Mutating a minibinder against ResA

The starting design is a 90-residue minibinder that rests a loop and neighboring helices against the thiol-disulfide oxidoreductase ResA from Planctomycetaceae. All structures and binding outcomes here are computed, not measured.

Target sequence: MSAKSLCFVCCLILLHGCNQNTPAPTTSPETEAAPETAPATVEKKEPAIPGAKTFEKDGVTAEIANWEEAQEFIKKQKGKIVVVDLWSTWCEPCLREFPQLVALQKKYPEKVVCVSFNLNYIGSKDSPPESNSEELMEFYSKQKADIINLISSTPDEELYESLNLAAIPAAYVYGPDGKLKKRFDNEKQEYGEEGFTYEKHIVPTIDKMLKSTPKPEK

Starting binder: MKELLKKRRKFFWDYSDMKELIEELAEKYGELFKETGDPDEVFEKIFEEYKDVLTPKQLAYVVSKFFLKYPPNVDESVIKDFAKKIYERL

The two are predicted to dock like this:
């Protein structure tokens, strides 16, 4: 993809023999990102999941990961609260609440790490996890989801069973020590028929957890 | 079941509801599927029964899970084509 741009920028353009009113040769090719494949000013982001297949659209990214890889990422967020949102595109309330996950990341840019963990992979060999990438990246882009977006490579039924997960939306909150502190789900209708929300339940929980950190101020 | 699904889908995607639904479909259409081996006929019956109960994405999930799970096993390319049919019709 860069070969045509590199040829266009290369020194062959400088054969004019004019005076130095054309400073093209002082411009590094690396400062001019290819317009079709990368934004010119996009920050290089290391993947949250080492070696993961990744996708990018409009400055947001997503990575394919199984649950074990997601757990390893969570352990690396020592000193921060991690919120993992479990969702799928067929879950109407998941879509409705997703903007609040993004807003939570903006509220606490350093103290909280927001993670979306997508469950669209149902275990079909003909529809592997990456087959959902176009739809998901369009959604993430529209949401301006500048968070950690993970696309599960574990079939959804296996996750429901291994996590003892009753339904989605679900959200898992890990403390700064890397341990699960709160599991938001609607299993026993603890939050009523309409379930938990970010505004009423998750955000207040995060606020309280952040207040429990002592400040040595005298 | 159907009225419950219409109400609950606004607030949850419940794993036990989906398992129960797929088991009910197996009970209702499983013998027909075993006898004929005709996935298209079974697909059309599921589609007609649930097209007004579930969203297209939810219906595609249920259809896919049914044919992935219950014998006789269907080629996954056929299951993928059923999902395409749902999206095209709805």
């Amino acid at each position: 993809m860069s070969a045509k741009s590199l040829c266009f920028v290369c020194c062959l353009i400088l054969l004019h023999g004019c005076n130095q009113n054309t400073p093209a040769p002082t411009t590094s090719p690396e400062t001019e990102a290819a317009p079709e494949t990368a934004p010119a000013t996009v920050e290089k982001k290391e993947p949250a999941i080492p070696g993961a297949k990744t996708f990018e659209k409009d400055g947001v990214t997503a990575e394919i990961a199984n649950w074990e890889e997601a757990q390893e990422f969570i352990k690396k967020q020592k000193g921060k609260i991690v919120v993992v949102d479990l969702w799928s595109t067929w879950c109407e309330p998941c879509l409705r609440e997703f903007p609040q996950l993004v807003a939570l990341q903006k509220k606490y840019p350093e103290k909280v790490v927001c993670v979306s963990f997508n469950l669209n992979y149902i275990g079909s060999k003909d529809s592997p996890p990456e087959s959902n990438s176009e739809e998901l990246m369009e959604f993430y882009s529209k949401q301006k989801a500048d968070i950690i977006n993970l696309i599960s490579s574990t079939p959804d039924e296996e996750l429901y069973e291994s996590l003892n997960l009753a339904a989605i939306p679900a959200a898992y909150v890990y403390g700064p020590d890397g341990k699960l502190k709160k599991r938001f789900d609607n299993e026993k209708q603890e939050y009523g028929e309409e379930g938990f929300t970010y505004e009423k339940h998750i955000v207040p929980t995060i606020d309280k957890m952040l207040k429990s950190t002592p400040k040595p101020e005298k | 079941m159907k009225e419950l699904l219409k109400k609950r889908r606004k607030f949850f995607w419940d794993y036990s509801d989906m398992k129960e639904l797929i088991e009910e479909l197996a009970e209702k259409y499983g013998e027909l599927f075993k006898e004929t081996g005709d996935p298209d006929e079974v697909f059309e019956k599921i589609f007609e029964e649930y097209k007004d109960v579930l969203t297209p994405k939810q219906l595609a999930y249920v259809v896919s899970k049914f044919f992935l799970k219950y014998p006789p096993n269907v080629d996954e390319s056929v299951i993928k084509d059923f999902a395409k049919k749902i999206y095209e019709r709805l």

Binder loop residue W13 lies against target W90 and I168, and the backbones of binder W13 and Y15 hydrogen-bond to those of target I168 and A166. Along the binder's fourth helix, K57, Q58 and Y61 meet target W90, while K65 forms salt bridges with target D156 and E157. Binder E76 reaches the target loop around S124.

1. Is combining W to F at position 13, Q to E at 58 and E to A at 88 neutral for binding? No, it is predicted to help, and this becomes the best design so far. The smaller ring at 13 keeps the old contacts and adds target C91, perhaps fitting this nonpolar patch better. Position 58 loses its hydrogen bond to the target W90 backbone, and 88 stays off the interface. No single mutation can take the credit.

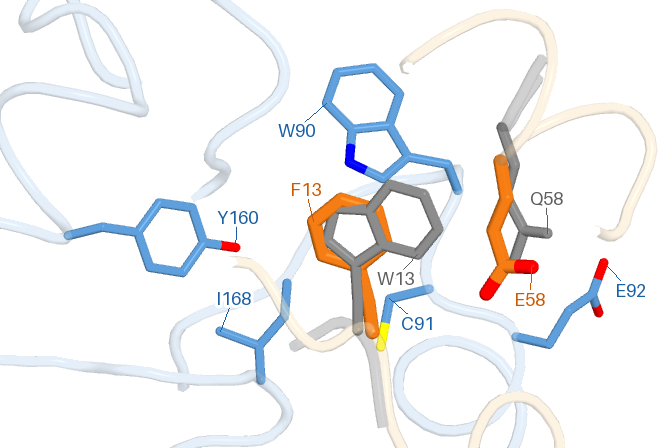
W to F at 13 and Q to E at 58 near target W90, C91 and I168, with old side chains gray, new ones orange and target residues blue. Each close-up shows one of several predicted models, with close polar atoms joined by dashes; the description keeps to bonds found in a majority of the models.

2. Is a variant with F to A at position 11, S to R at 64 and D to L at 75 better, worse or the same as the best design so far? Far worse, by prediction. Binder A11 still touches target E194, but offers much less surface than a ring, a possible cause. Binder R64 gains contact with target I122 and S127, while position 75 makes no lasting contact.

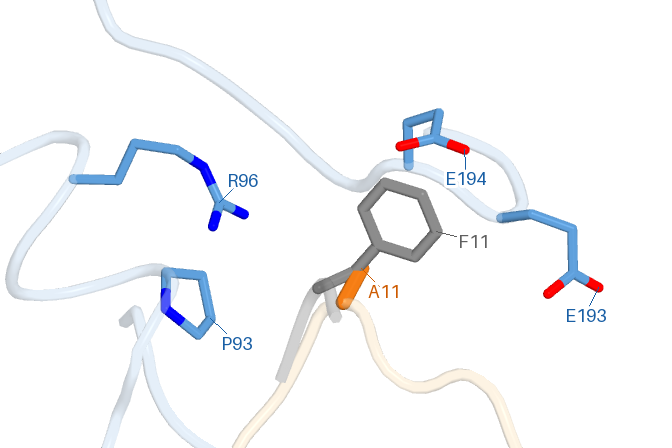
F to A at 11, near target P93, R96 and E194.

3. Should you worry that F to Q at position 12, S to Y at 16 and D to L at 75 might harm binding? Yes, it is predicted to weaken. Binder F12 lies against target N186 and E193 to G195, whereas polar glutamine meets A167 instead. Position 16 trades a backbone hydrogen bond with target A166 for packing.

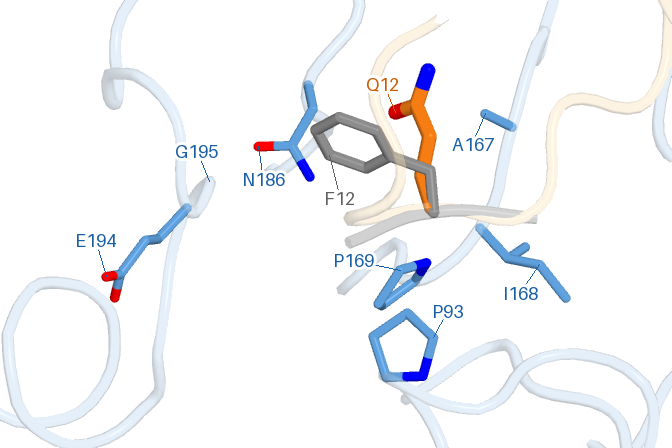
F to Q at 12, near target A167, N186 and E194.

4. Do F to A at position 11, D to L at 75 and E to D at 76 make a better binder? No, the prediction is for a far worse one. Position 11 again loses its ring, and binder L75 only grazes the target. The shorter acid at 76 bonds to target S127 instead of S124 and the K125 and D126 backbone, perhaps for lack of reach.

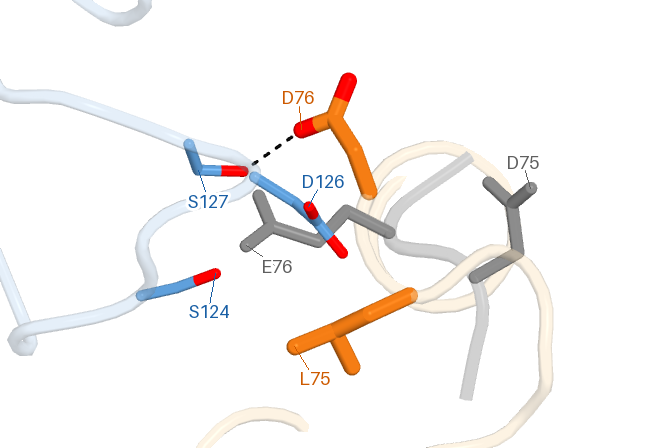
E to D at 76 and D to L at 75 near target S124, D126 and S127, with the old binder overlaid on the new pose.

5. Is the combination of R to N at position 9, Y to F at 15 and E to V at 76 neutral? No, it is modelled as detrimental. Valine's side chain cannot hydrogen-bond, and position 76 keeps only its packing against target D126. Binder F15 retains the backbone bond to target A166 but leaves E157, while binder N9 gains a bond to the target E193 backbone.

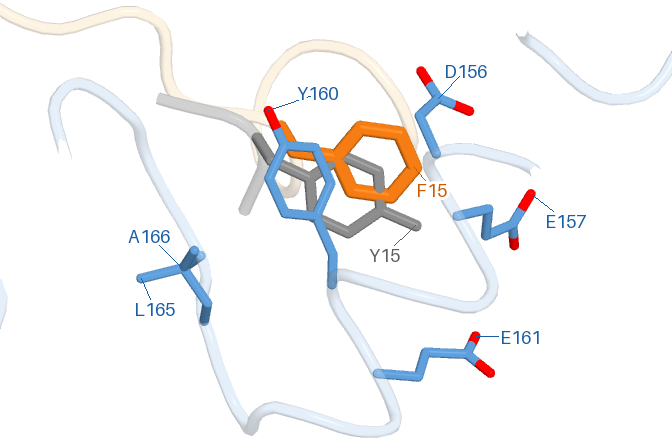
Y to F at 15, near target E157, Y160 and A166.

6. With F to M at position 12, F to T at 13 and K to F at 80, is binding better, worse or the same? It is computed to be far worse. Small, polar threonine at 13 only brushes target W90 and C91, and the backbone bond to target I168 disappears. Binder M12 keeps just target N186, and position 80 remains peripheral.

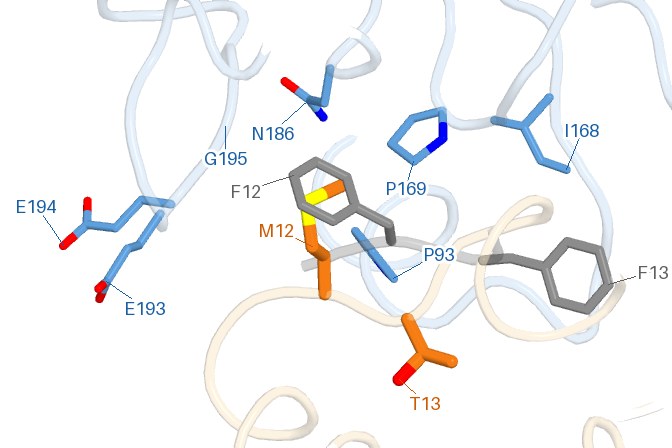
F to M at 12 and F to T at 13, near target P93, I168 and N186.

7. Is there reason to fear F to S at position 13, E to Q at 58 and K to Y at 80? Yes, predicted binding falls sharply. Binder S13 still meets target W90 and C91 but loses both packing and backbone pairing with I168, suggesting that a ring helps seat this loop. Binder Q58 regains contact with target W90, and binder Y80 hardly reaches the target.

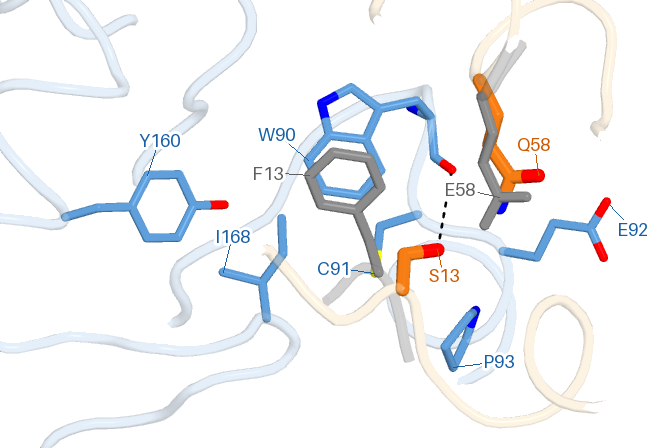
F to S at 13 and E to Q at 58, near target W90, C91 and I168.

8. Do F to Y at position 12, D to I at 14 and K to M at 19 improve the binder? No, it is predicted to be worse, and its pose shifts. Binder Y12 adds hydrogen bonds to the target backbone at G192, E193 and G195. However, position 14 loosens from target A167, and uncharged methionine at 19 gives up the salt bridge with target E161.

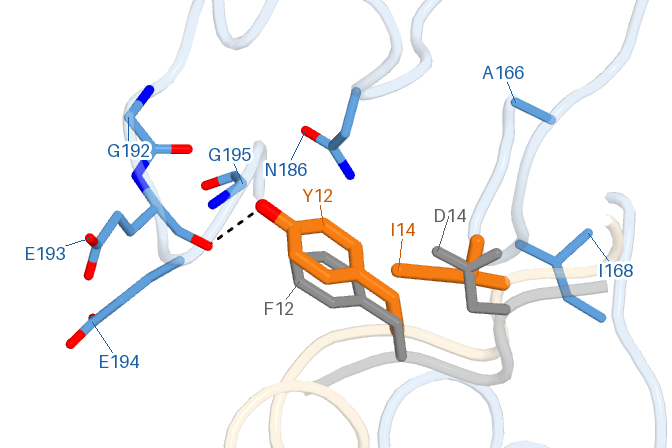
F to Y at 12 and D to I at 14 near target A166, N186 and E193, with the old binder overlaid on the new pose.

9. Are F to Y at position 11, F to Y at 12 and E to V at 58 neutral together? Yes, roughly so in the model, and they are not carried forward. Binder Y11 keeps target E194, and binder Y12 keeps target N186 while exchanging other packing for a bond to the E193 backbone. Binder V58 rests on target W90. Preserving both rings may explain the tolerance.

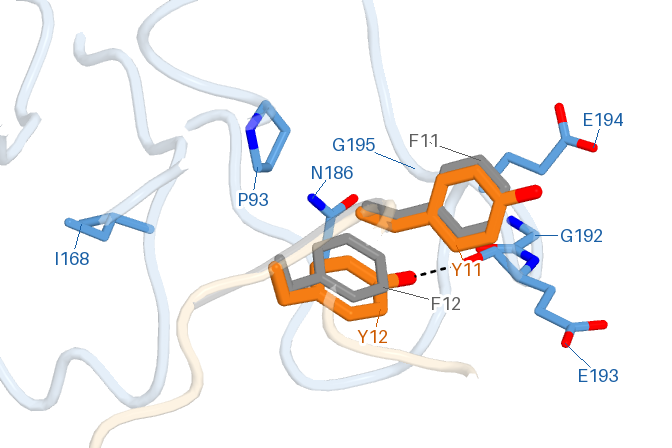
F to Y at both 11 and 12, near target N186, E193 and E194.

10. Do Y to V at position 15, K to D at 57 and E to N at 76 leave binding better, worse or the same? Far worse, the model predicts, with a shifted pose. Position 15 loses target E157, and 76 retains none of its old contacts, bonding to target S127 instead. Binder D57 still touches target W90, but its charge may suit this acidic surface poorly.

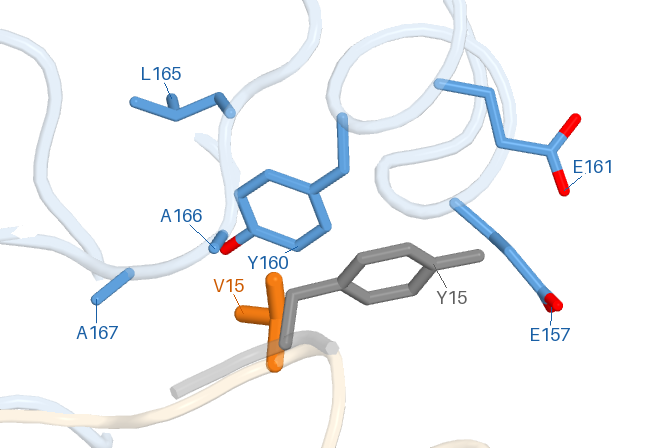
Y to V at 15, near target E157, Y160 and A166.

11. Should R to K at position 9, K to F at 10 and F to R at 13 cause concern? Yes, binding is expected to worsen greatly. Binder R13 loses all lasting contact, plausibly because a charged side chain fits badly against target W90, C91 and I168. Position 10 also loses its backbone hydrogen bond with target R96, and 9 its faint touch on target P93.

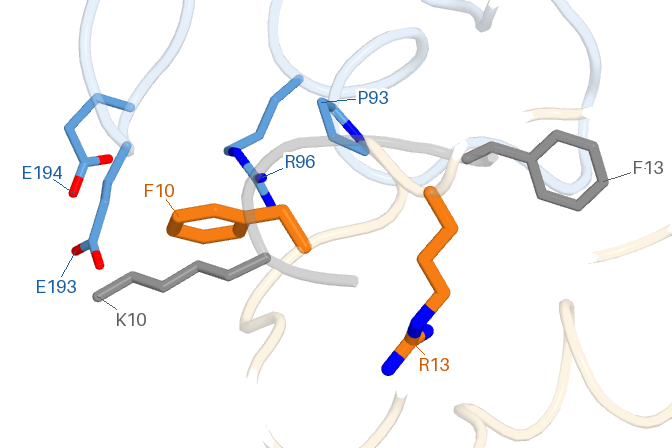
F to R at 13 and K to F at 10 near target P93 and R96, with the old binder overlaid on the new pose.

12. Do F to G at position 11, F to I at 12 and F to Y at 43 yield a better binder? No, a worse one is predicted, in a shifted pose. With both loop rings gone, 11 only skims the target and 12 holds just target N186. Position 43 is off the interface, so the loop mutations are the likelier cause.

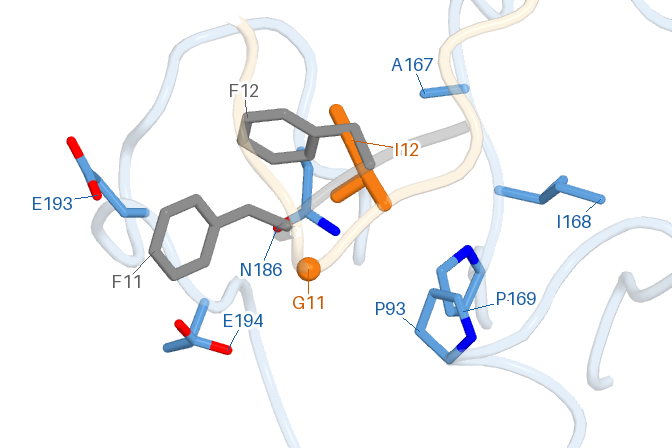
F to I at 12 and F to G at 11 near target N186 and E194, with the old binder overlaid on the new pose.

13. Is it neutral to combine K to R at position 10, F to V at 12 and L to F at 68? Yes, predicted binding is about the same, so the best design so far stands. Position 10 lets go of target R96, but binder V12 settles against target A167, P169 and N186, and the ring at 68 adds target G123. Gains and losses may cancel.

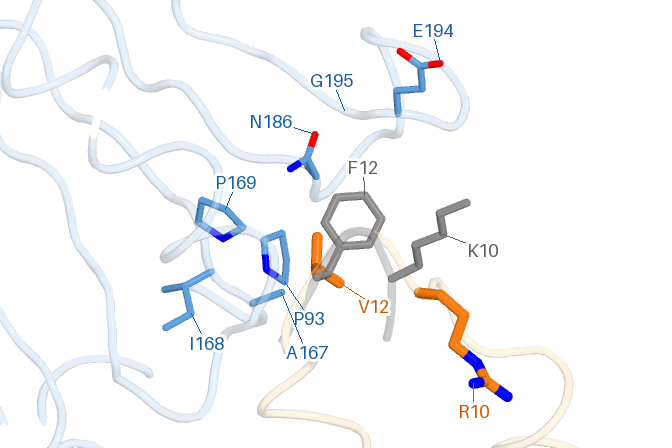
F to V at 12 and K to R at 10, near target A167, P169 and N186.

14. Is a variant with K to V at position 7, K to G at 57 and K to V at 80 better, worse or the same? Worse, by computation. Glycine at 57 gives up most contact with target W90, while 7 and 80 lose only glancing contacts. Removing positive charges near an acidic surface may also contribute.

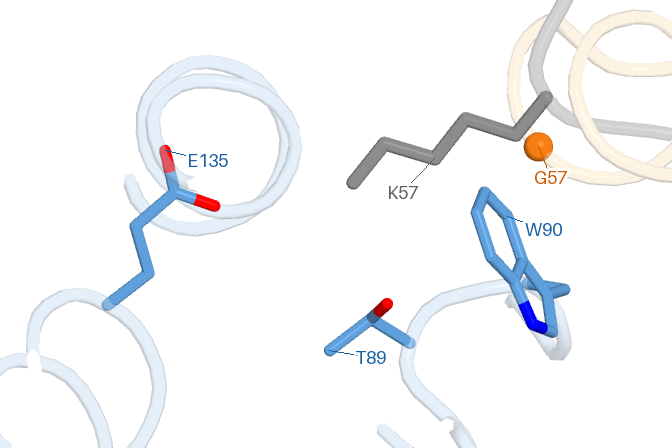
K to G at 57, near target T89, W90 and E135.

15. Should you worry about F to L at position 11, S to H at 16 and E to R at 76? Yes, a large loss of binding is predicted. Binder R76 touches target D126 but forms no salt bridge, and the glutamate's hydrogen bonds are gone. Binder H16 loses the backbone bond to target A166, while binder L11 still meets target E194.

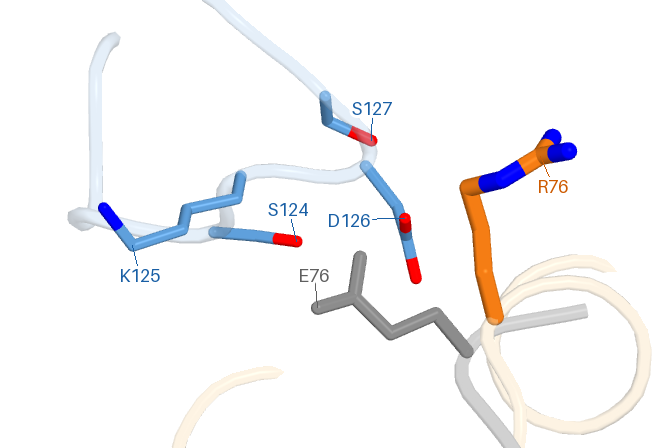
E to R at 76, near target S124, K125 and D126.

16. Do F to T at position 12, S to M at 16 and K to R at 65 make the binder better? No, it is modelled as worse, and the pose moves. Binder M16 and R65 preserve their predecessors' contacts, whereas binder T12 keeps only target N186. That reduced packing is a plausible cause.

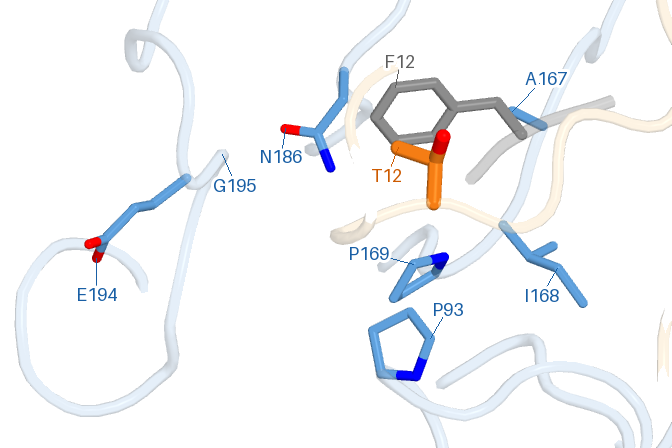
F to T at 12, near target N186, E194 and G195.

17. Are S to Y at position 16, A to E at 60 and S to R at 64 neutral together? No, they are predicted to be beneficial, and all are carried forward. Binder Y16 lies against target A166 in place of a backbone bond, binder E60 reaches target W90, and binder R64 presses on target I122. Longer side chains may fill gaps at the interface, though none is tested alone. Y16 and R64 also appear in losing rounds, so accompanying mutations matter.

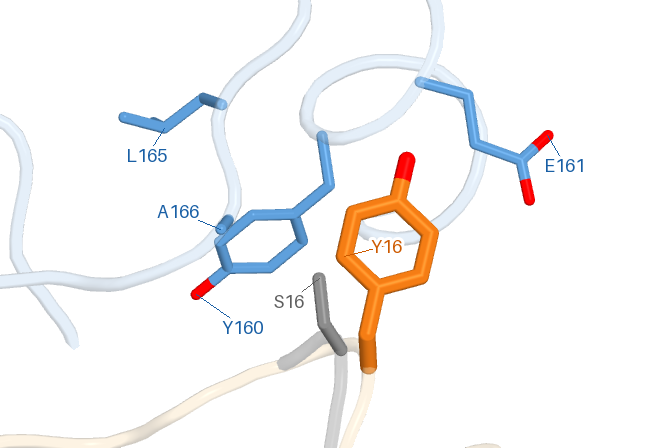
S to Y at 16, near target Y160, E161 and A166.

The best design overall combines the mutations of rounds 1 and 17, and is predicted to bind better than the start through a confidently modelled interface.

Final binder: MKELLKKRRKFFFDYYDMKELIEELAEKYGELFKETGDPDEVFEKIFEEYKDVLTPKELEYVVRKFFLKYPPNVDESVIKDFAKKIYARL

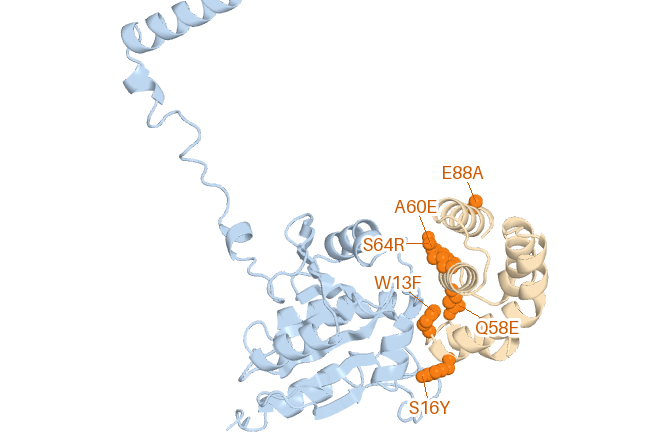
The final complex, with the target pale blue, the binder pale orange and side chains that differ from the start as orange spheres.

What does this target want? With the caution that every round mixes mutations, the predictions favor an aromatic binder loop. Position 13 does best with phenylalanine against target W90, C91 and I168; variants with threonine, serine or arginine there fare far worse. Position 11 favors phenylalanine or tyrosine. Position 12 does well with phenylalanine and accepts tyrosine or valine in some combinations.

Beyond the loop, the predictions favor keeping binder Y15 against target E157 and Y160, and glutamate at 76 to hydrogen-bond with the target's S124 to S127 loop. On the binder's fourth helix, they favor long or bulky side chains (K57, E60, Y61, R64 and L68) covering target W90 and I122, with binder lysines 19, 57, 65 and 69 pairing with target acids. They argue against removing the rings at 11 and 13, replacing the glutamate at 76, or stripping positive charge from the binding face.